# Side-chain replacements in a minibinder against a HAD family hydrolase

Target, a HAD family hydrolase from Euryarchaeota: MKVEIPNYGEVQIDSVIFDLNGTLGESGRVDEEVKHLLERLADKYTVVVISSDTFGTLEEELGGLPVRIARASNASEKVEIARGYAPYAAVGNGNNDVAMLEGAELTFCVIGKEGATVDALLASDVVVTDVRDAIAMLLDEKKLIATLRG

Starting binder, 92 residues: VLISREQYKRLFDELVEAQRRMRKGDPDGAADLLRAGDGILEALSDDPEQRARAEAAKGEALARVERGEDPRVAFKQLRRLVLFVLRERVEQ

In silico complex, binder last:
Amino acid sequence: MKVEIPNYGEVQIDSVIFDLNGTLGESGRVDEEVKHLLERLADKYTVVVISSDTFGTLEEELGGLPVRIARASNASEKVEIARGYAPYAAVGNGNNDVAMLEGAELTFCVIGKEGATVDALLASDVVVTDVRDAIAMLLDEKKLIATLRG
Amino acid sequence: VLISREQYKRLFDELVEAQRRMRKGDPDGAADLLRAGDGILEALSDDPEQRARAEAAKGEALARVERGEDPRVAFKQLRRLVLFVLRERVEQ
């Protein structure tokens, strides 16, 4: 995506990076509707899913999707991975996401079932209560412009 | 002027640290982001129009802070410009 947003600035995104648990899914699982949205998103961006893989389900859950799977166990490892995909949009919810969010071109915080930390909220351009709404804005630039324009 | 991959990594990491400091209320965060802005001005020495845009973004950010705005909001445009220039100018 490359778009000019009135009174906000230019946004250019080649990649979208999601944290898994608390953001994209829960307990290592991702809803089927969200998986279909990730397929559509991958037509437009390089899609990366970052996880510590605590439940050992990462390949089983995501292996059939056109996404890149990256393992990271702390904020420092997340931002190191994310740097390789700049310019990127980042989607997160927790304190481990903040450094990755702070290096992003565009940032979403998801207040979902696991909640979101205040620091993740404050590091984000857009706050959503459902990750599907963040994906919708990345798929439809008119929605993103409507939210961010001044 | 192109930016080496090593310069890209260094400036990217400085930008992340600047944002972290500003979020925590550390006044050094704004100074760090201004230094990152100065770093991209050198890369833009061959593009006077973009250099002028970067100088204007820097000046606007400083003016907003002086008026009492939160630095995280005030420096957002400069931050985006730094990221944009880093990506446009990095060697492959």

The site spanned helical target residues (including Arg83, Glu102, Gly103 and Asp119), strand residues (Tyr8 to Gln12, Tyr88) and loop residues (including Ala104, Glu105 and Asp125). The binder initially met it with helices 1 and 4. Nothing was tested at the bench: all structures and effects on binding are model predictions. Each candidate was compared with the parent sequence, meaning the best design up to that point.

## 1. F12E, V16Y, Q19K

This candidate, with three replacements in helix 1, underperformed in silico and had no reliable pose. Binder Phe12 had rested against target Arg83, Tyr88 and Gly103, Val16 against target Ala99, and Gln19 against target Glu102. Swapping a packed ring for a carboxylate and enlarging the valine could each have disturbed the fit, but their effects were not separable.

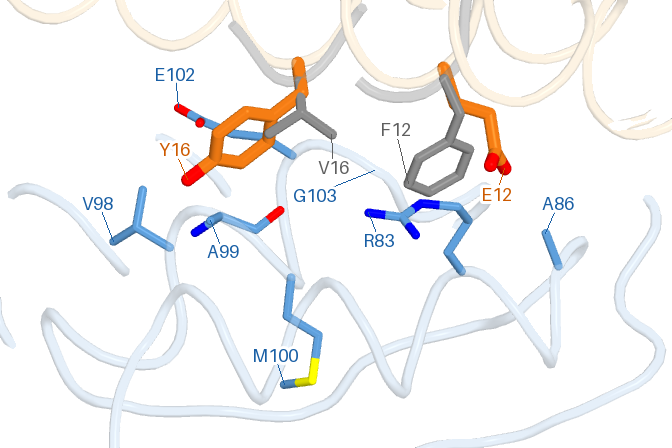
F12E and V16Y overlaid on the parent's pose near target Arg83, Ala99, Glu102 and Gly103, with old side chains gray, new ones orange and target residues blue. These views use one predicted model apiece and draw its polar contacts as dashes; the description keeps to bonds found in a majority of the models.

## 2. K9R, F12W, L15Q

These helix 1 replacements also underperformed in silico, leaving the binder's placement uncertain. Binder Lys9 had lain against the like-charged target Arg83, and arginine kept that potential repulsion. Tryptophan enlarged the ring at position 12, while glutamine replaced a leucine that only grazed target Glu102. No single cause could be assigned.

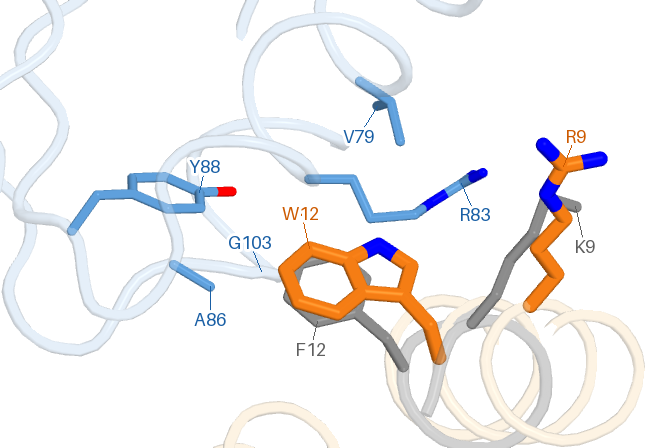
F12W and K9R beside target Val79, Arg83, Ala86, Tyr88 and Gly103.

## 3. R72H

R72H, in helix 4, underperformed the starting sequence by a wide margin in silico. Binder Arg72 had merely brushed target Leu122, yet the histidine variant had no dependable pose. So marginal a contact did not explain the drop.

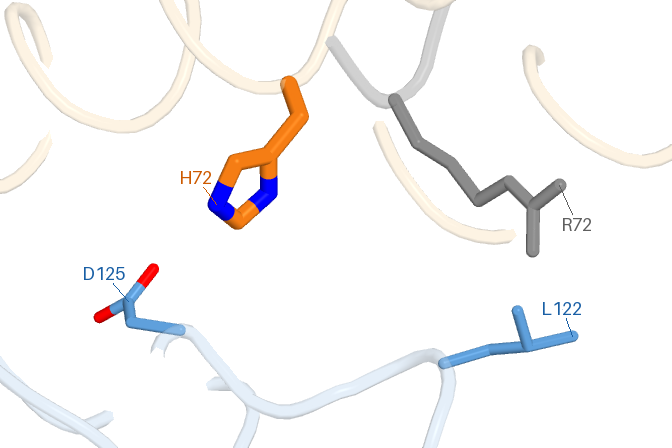
R72H overlaid on the parent's pose near target Leu122 and Asp125.

## 4. F84R

With F84R in helix 4, the candidate outperformed its parent in silico. Binder Phe84 had hardly reached target Gln12. Arginine hydrogen-bonded to that residue and formed salt bridges with target Glu10 and Glu105, so a long cation appeared to suit this acidic patch better than a nonpolar ring. Binder Arg53 also gained a salt bridge to target Glu10. This became the parent sequence.

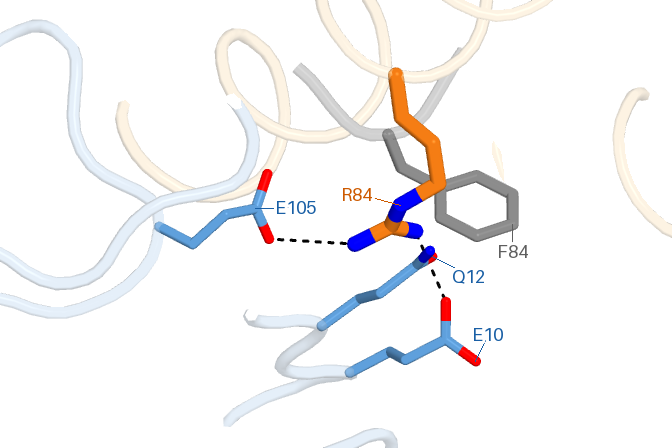
F84R with target Glu10, Gln12 and Glu105.

## 5. F12W

On its own, F12W underperformed in silico. The larger ring kept the phenylalanine's contacts with target Arg83 and Gly103 and added Ala86 and Tyr88. Elsewhere, binder Arg80 gained packing on target Tyr8, but binder Arg53 lost its salt bridge to target Glu10. That loss may have offset the broader packing.

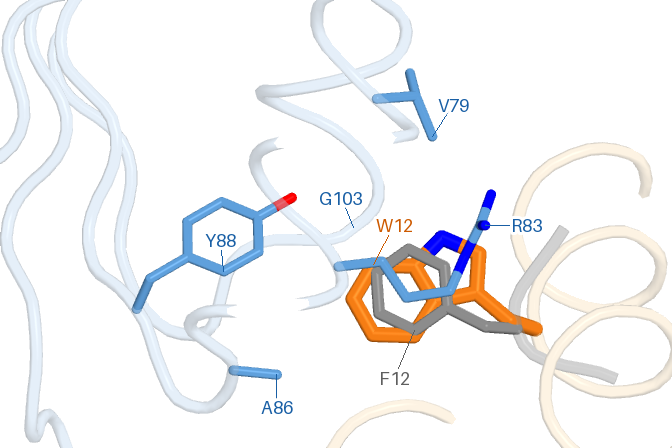
F12W among target Val79, Arg83, Ala86, Tyr88 and Gly103.

## 6. D13W

The helix 1 replacement D13W underperformed severely in silico. Binder Asp13 had formed a salt bridge with target Arg83, and with tryptophan there the pose was unresolved. The aspartate probably helped to balance the charge of Arg83, which also lay close to binder Lys9. A bulky neutral ring could not do that.

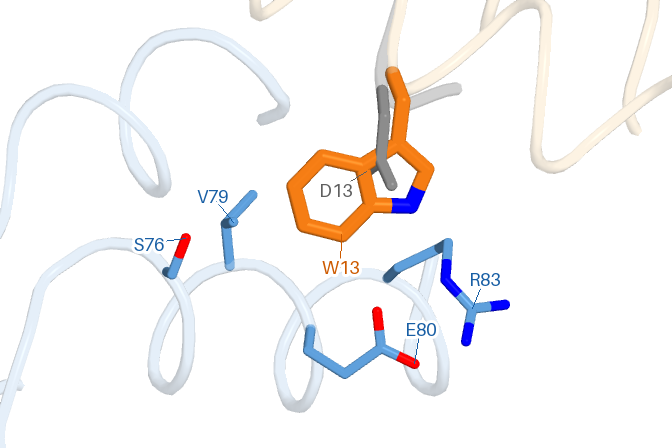
D13W near target Ser76, Val79, Glu80 and Arg83.

## 7. F12W, G39A, R72H

Together, these replacements greatly outperformed the parent sequence in silico. Binder Trp12 again covered target Arg83, Ala86, Tyr88 and Gly103. His72 hydrogen-bonded to target Glu102 and packed against Ala123, where arginine had only skimmed Leu122. Position 39, in helix 2, had no stable target contact before or after, although alanine generally stabilizes a helix better than glycine.

Binder Tyr8 gained a hydrogen bond to the backbone of target Arg83, and binder Gln77 moved its backbone hydrogen bond from target Tyr8 to Glu10 while packing on Gly9. F12W and R72H had each underperformed alone (R72H before Arg84 was present), and G39A was never isolated, so the gain could be credited only to the combination. All three were carried forward with Arg84.

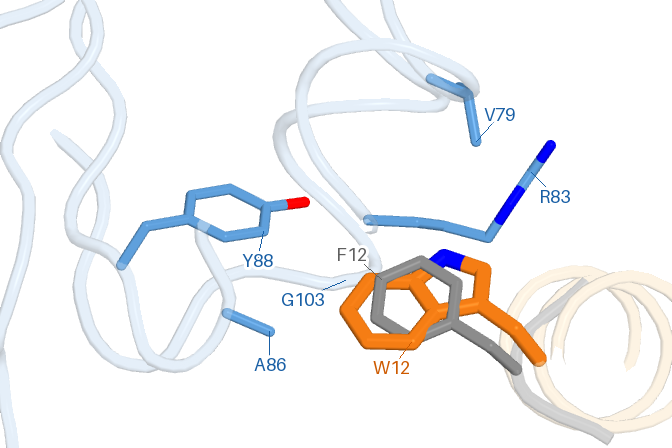
F12W in candidate 7, with target Val79, Arg83, Ala86, Tyr88 and Gly103.

## 8. W12F, Q50R, R79Q

This combination underperformed markedly in silico. Binder Phe12 touched target Val79, Arg83 and Gly103 but gave up Ala86 and Tyr88. In helix 4, Gln79 kept the arginine's hydrogen bond to the target Glu102 backbone, while losing the one to Ala104 and the packing on Gly103. Position 50, in helix 3, had no steady contact either way. Both shortened side chains plausibly contributed.

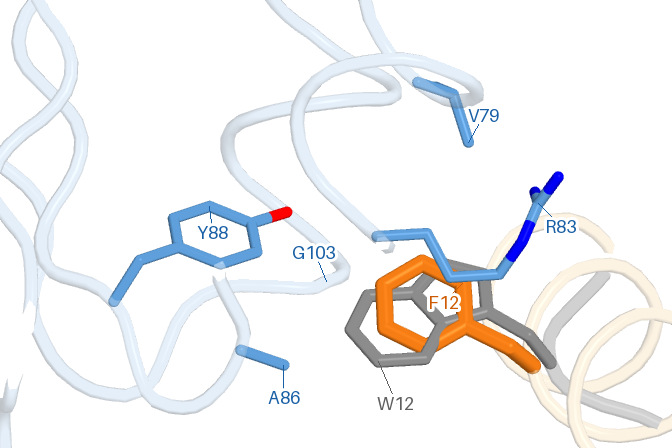
W12F against target Val79, Arg83, Ala86, Tyr88 and Gly103.

## 9. Y8F, R20Y, R53E

The candidate carrying these replacements underperformed heavily in silico and could not be placed reliably. Y8F removed the hydroxyl available to bond with the target Arg83 backbone. R53E, in helix 3, turned the salt-bridge partner of target Glu10 into a like charge. Binder Arg20 had made only glancing contact with target Glu102. The first two were the more obvious liabilities, though none was tried alone.

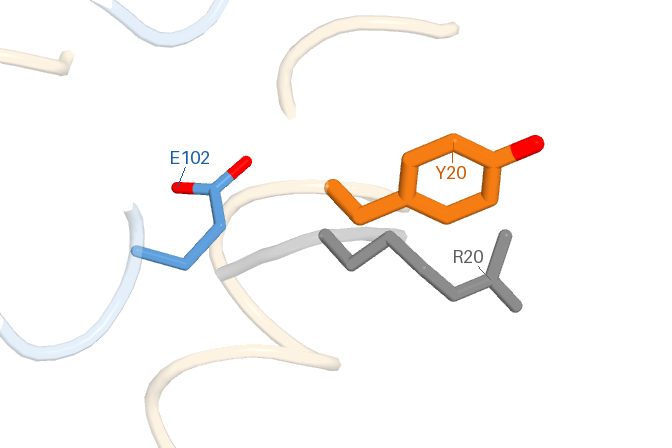
R20Y overlaid on the parent's pose beside target Glu102.

## 10. V16M

In silico, V16M substantially underperformed its parent. Binder Val16 had packed on target Glu102, and methionine added Gly103. However, binder Tyr8 lost its hydrogen bond to target Arg83, and binder Arg23 left target Leu122 and Ala123 for Val98. The longer side chain may have nudged helix 1 out of its seat.

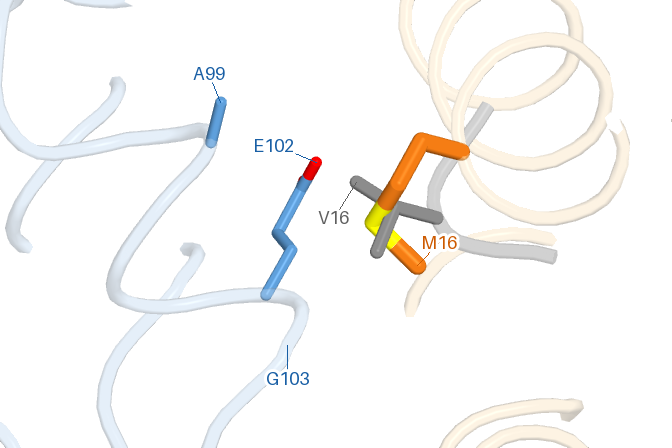
V16M near target Ala99, Glu102 and Gly103.

## 11. R79D, R80T, R87I

Replacing these helix 4 arginines produced a candidate that underperformed badly in silico, with no trustworthy pose. Binder Arg79 had hydrogen-bonded to the backbone of target Glu102 and Ala104, and Arg87 to that of Gly84 and Ala86. Arg80 had engaged target Tyr8 and Glu105 and formed a salt bridge with Asp125. The new side chains lacked arginine's reach and positive charge, which probably dismantled this network, though their individual shares remained unknown.

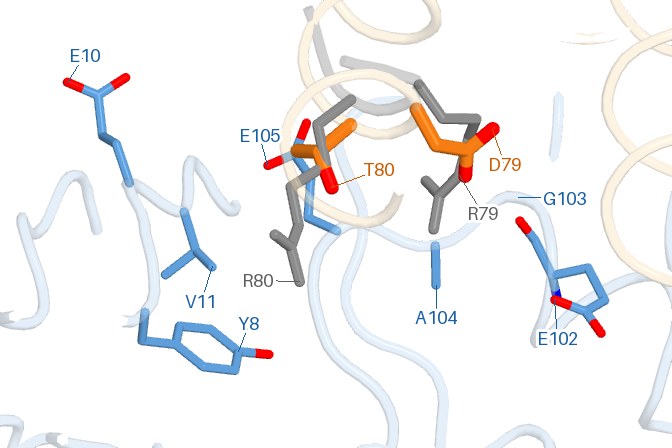
R80T and R79D overlaid on the parent's pose near target Tyr8, Glu10, Glu102, Ala104 and Glu105.

## 12. R84N

R84N underperformed by a large margin in silico. Asparagine managed a hydrogen bond to target Glu105, but the arginine's salt bridges to Glu10 and Glu105 and its bond to the Glu10 backbone were gone. Binder Gln77 also lost hold of target Gly9 and Glu10. Taken with candidate 4, this suggested that the position needed charge and length as well as polarity.

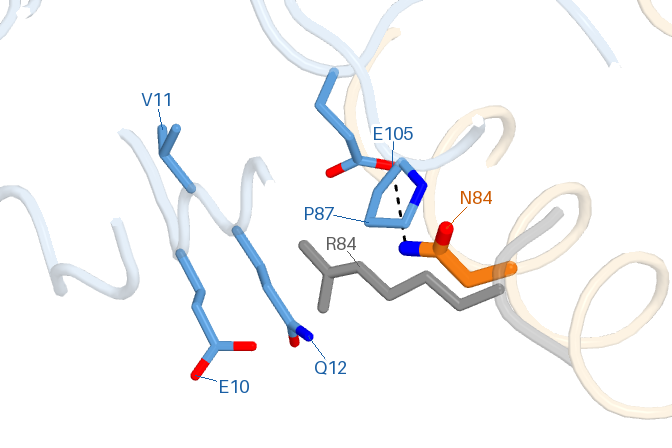
R84N with target Glu10, Val11, Gln12, Pro87 and Glu105.

## 13. K9Y, Q19E, H72W

These replacements underperformed the parent sequence in silico. Binder Tyr9 still packed on target Arg83, without lysine's like charge. Glu19, now sharing the charge of target Glu102, scarcely met it, and Trp72 kept neither of the histidine's contacts with target Glu102 and Ala123. Binder Arg20 gained a salt bridge to target Glu102, while Arg23 lost one to target Asp119. The losses may have masked any benefit at position 9.

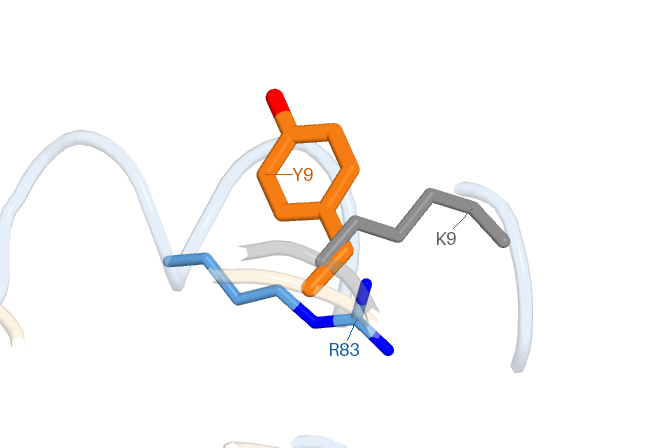
K9Y beside target Arg83.

## 14. V16Y

Tried alone, V16Y underperformed sharply in silico. Tyrosine added target Ala99 to the valine's contact with Glu102. As with methionine, though, binder Tyr8 lost its bond to target Arg83 and binder Arg23 came off target Ala123. Two different enlargements thus pointed to limited room at position 16.

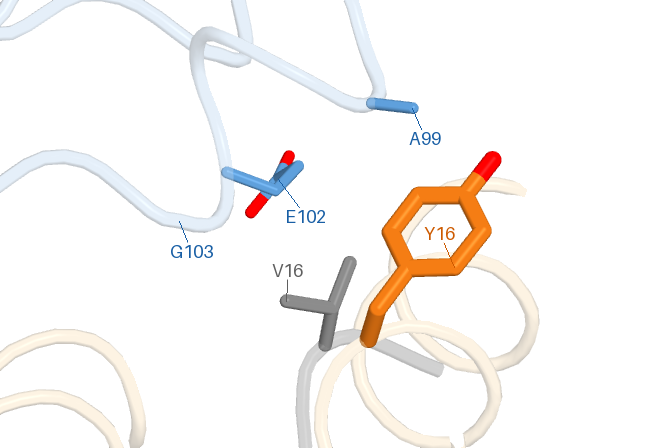
V16Y near target Ala99, Glu102 and Gly103.

## 15. L83S

The helix 4 replacement L83S strongly underperformed in silico. Binder Leu83 had packed on target Gly103, whereas serine made no lasting contact. Binder Trp12 also slipped off target Ala86 and Tyr88. Glycine leaves its backbone exposed, and leucine probably covered it while helping to position the tryptophan.

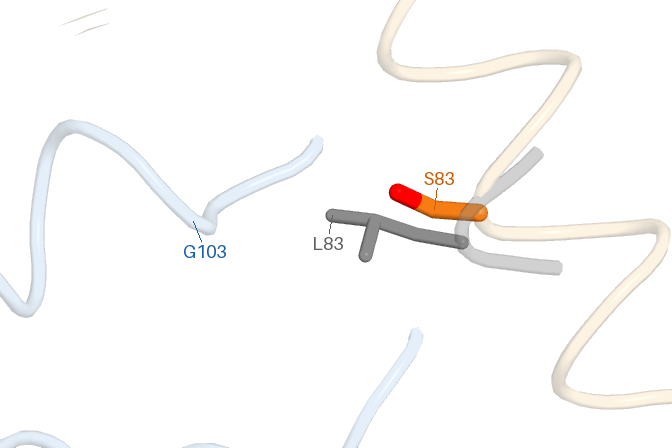
L83S opposite target Gly103.

## The resulting design

Candidate 7 was the best overall, carrying F12W, G39A, R72H and F84R. It far outperformed the starting binder in silico, and its interface was predicted with confidence.

Final sequence: VLISREQYKRLWDELVEAQRRMRKGDPDGAADLLRAGDAILEALSDDPEQRARAEAAKGEALARVERGEDPHVAFKQLRRLVLRVLRERVEQ

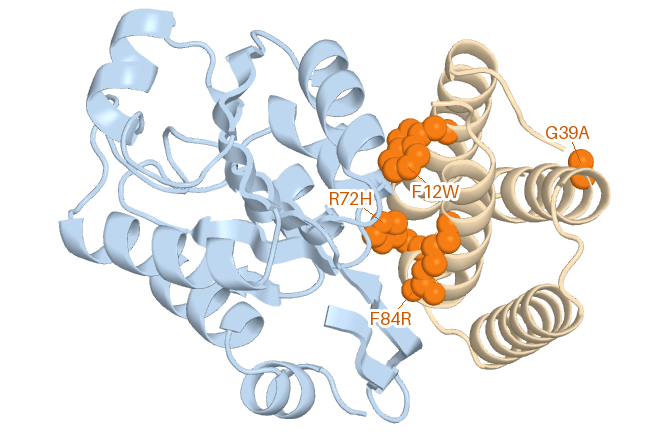
The final complex, with the target pale blue, the binder pale orange and side chains that differ from the start as orange spheres.

## What the target wants from a binder

The predictions favored long, positive side chains on helix 4. The clearest case was binder Arg84, between target Glu10 and Glu105. Binder Arg79, Arg80 and Arg87 bonded to the target backbone, although they were replaced only in combinations. Nearby, the predictions favored a hydrophobic Leu83 over target Gly103.

On helix 1, they favored acidic Asp13 opposite target Arg83 and compact Val16 against target Glu102. Binder Tyr8's bond to the target Arg83 backbone vanished in several underperforming candidates, making it a plausible sign of good seating. Trp12 and His72 were favored only as a set with Ala39, in the presence of Arg84.

The predictions argued against bulk at binder positions 13 and 16, a small polar residue at 83, and neutral residues at 84. More tentatively, they disfavored acidic side chains facing target Glu10 or Glu102. Extra local packing was no guarantee of better predicted binding when contacts elsewhere were lost.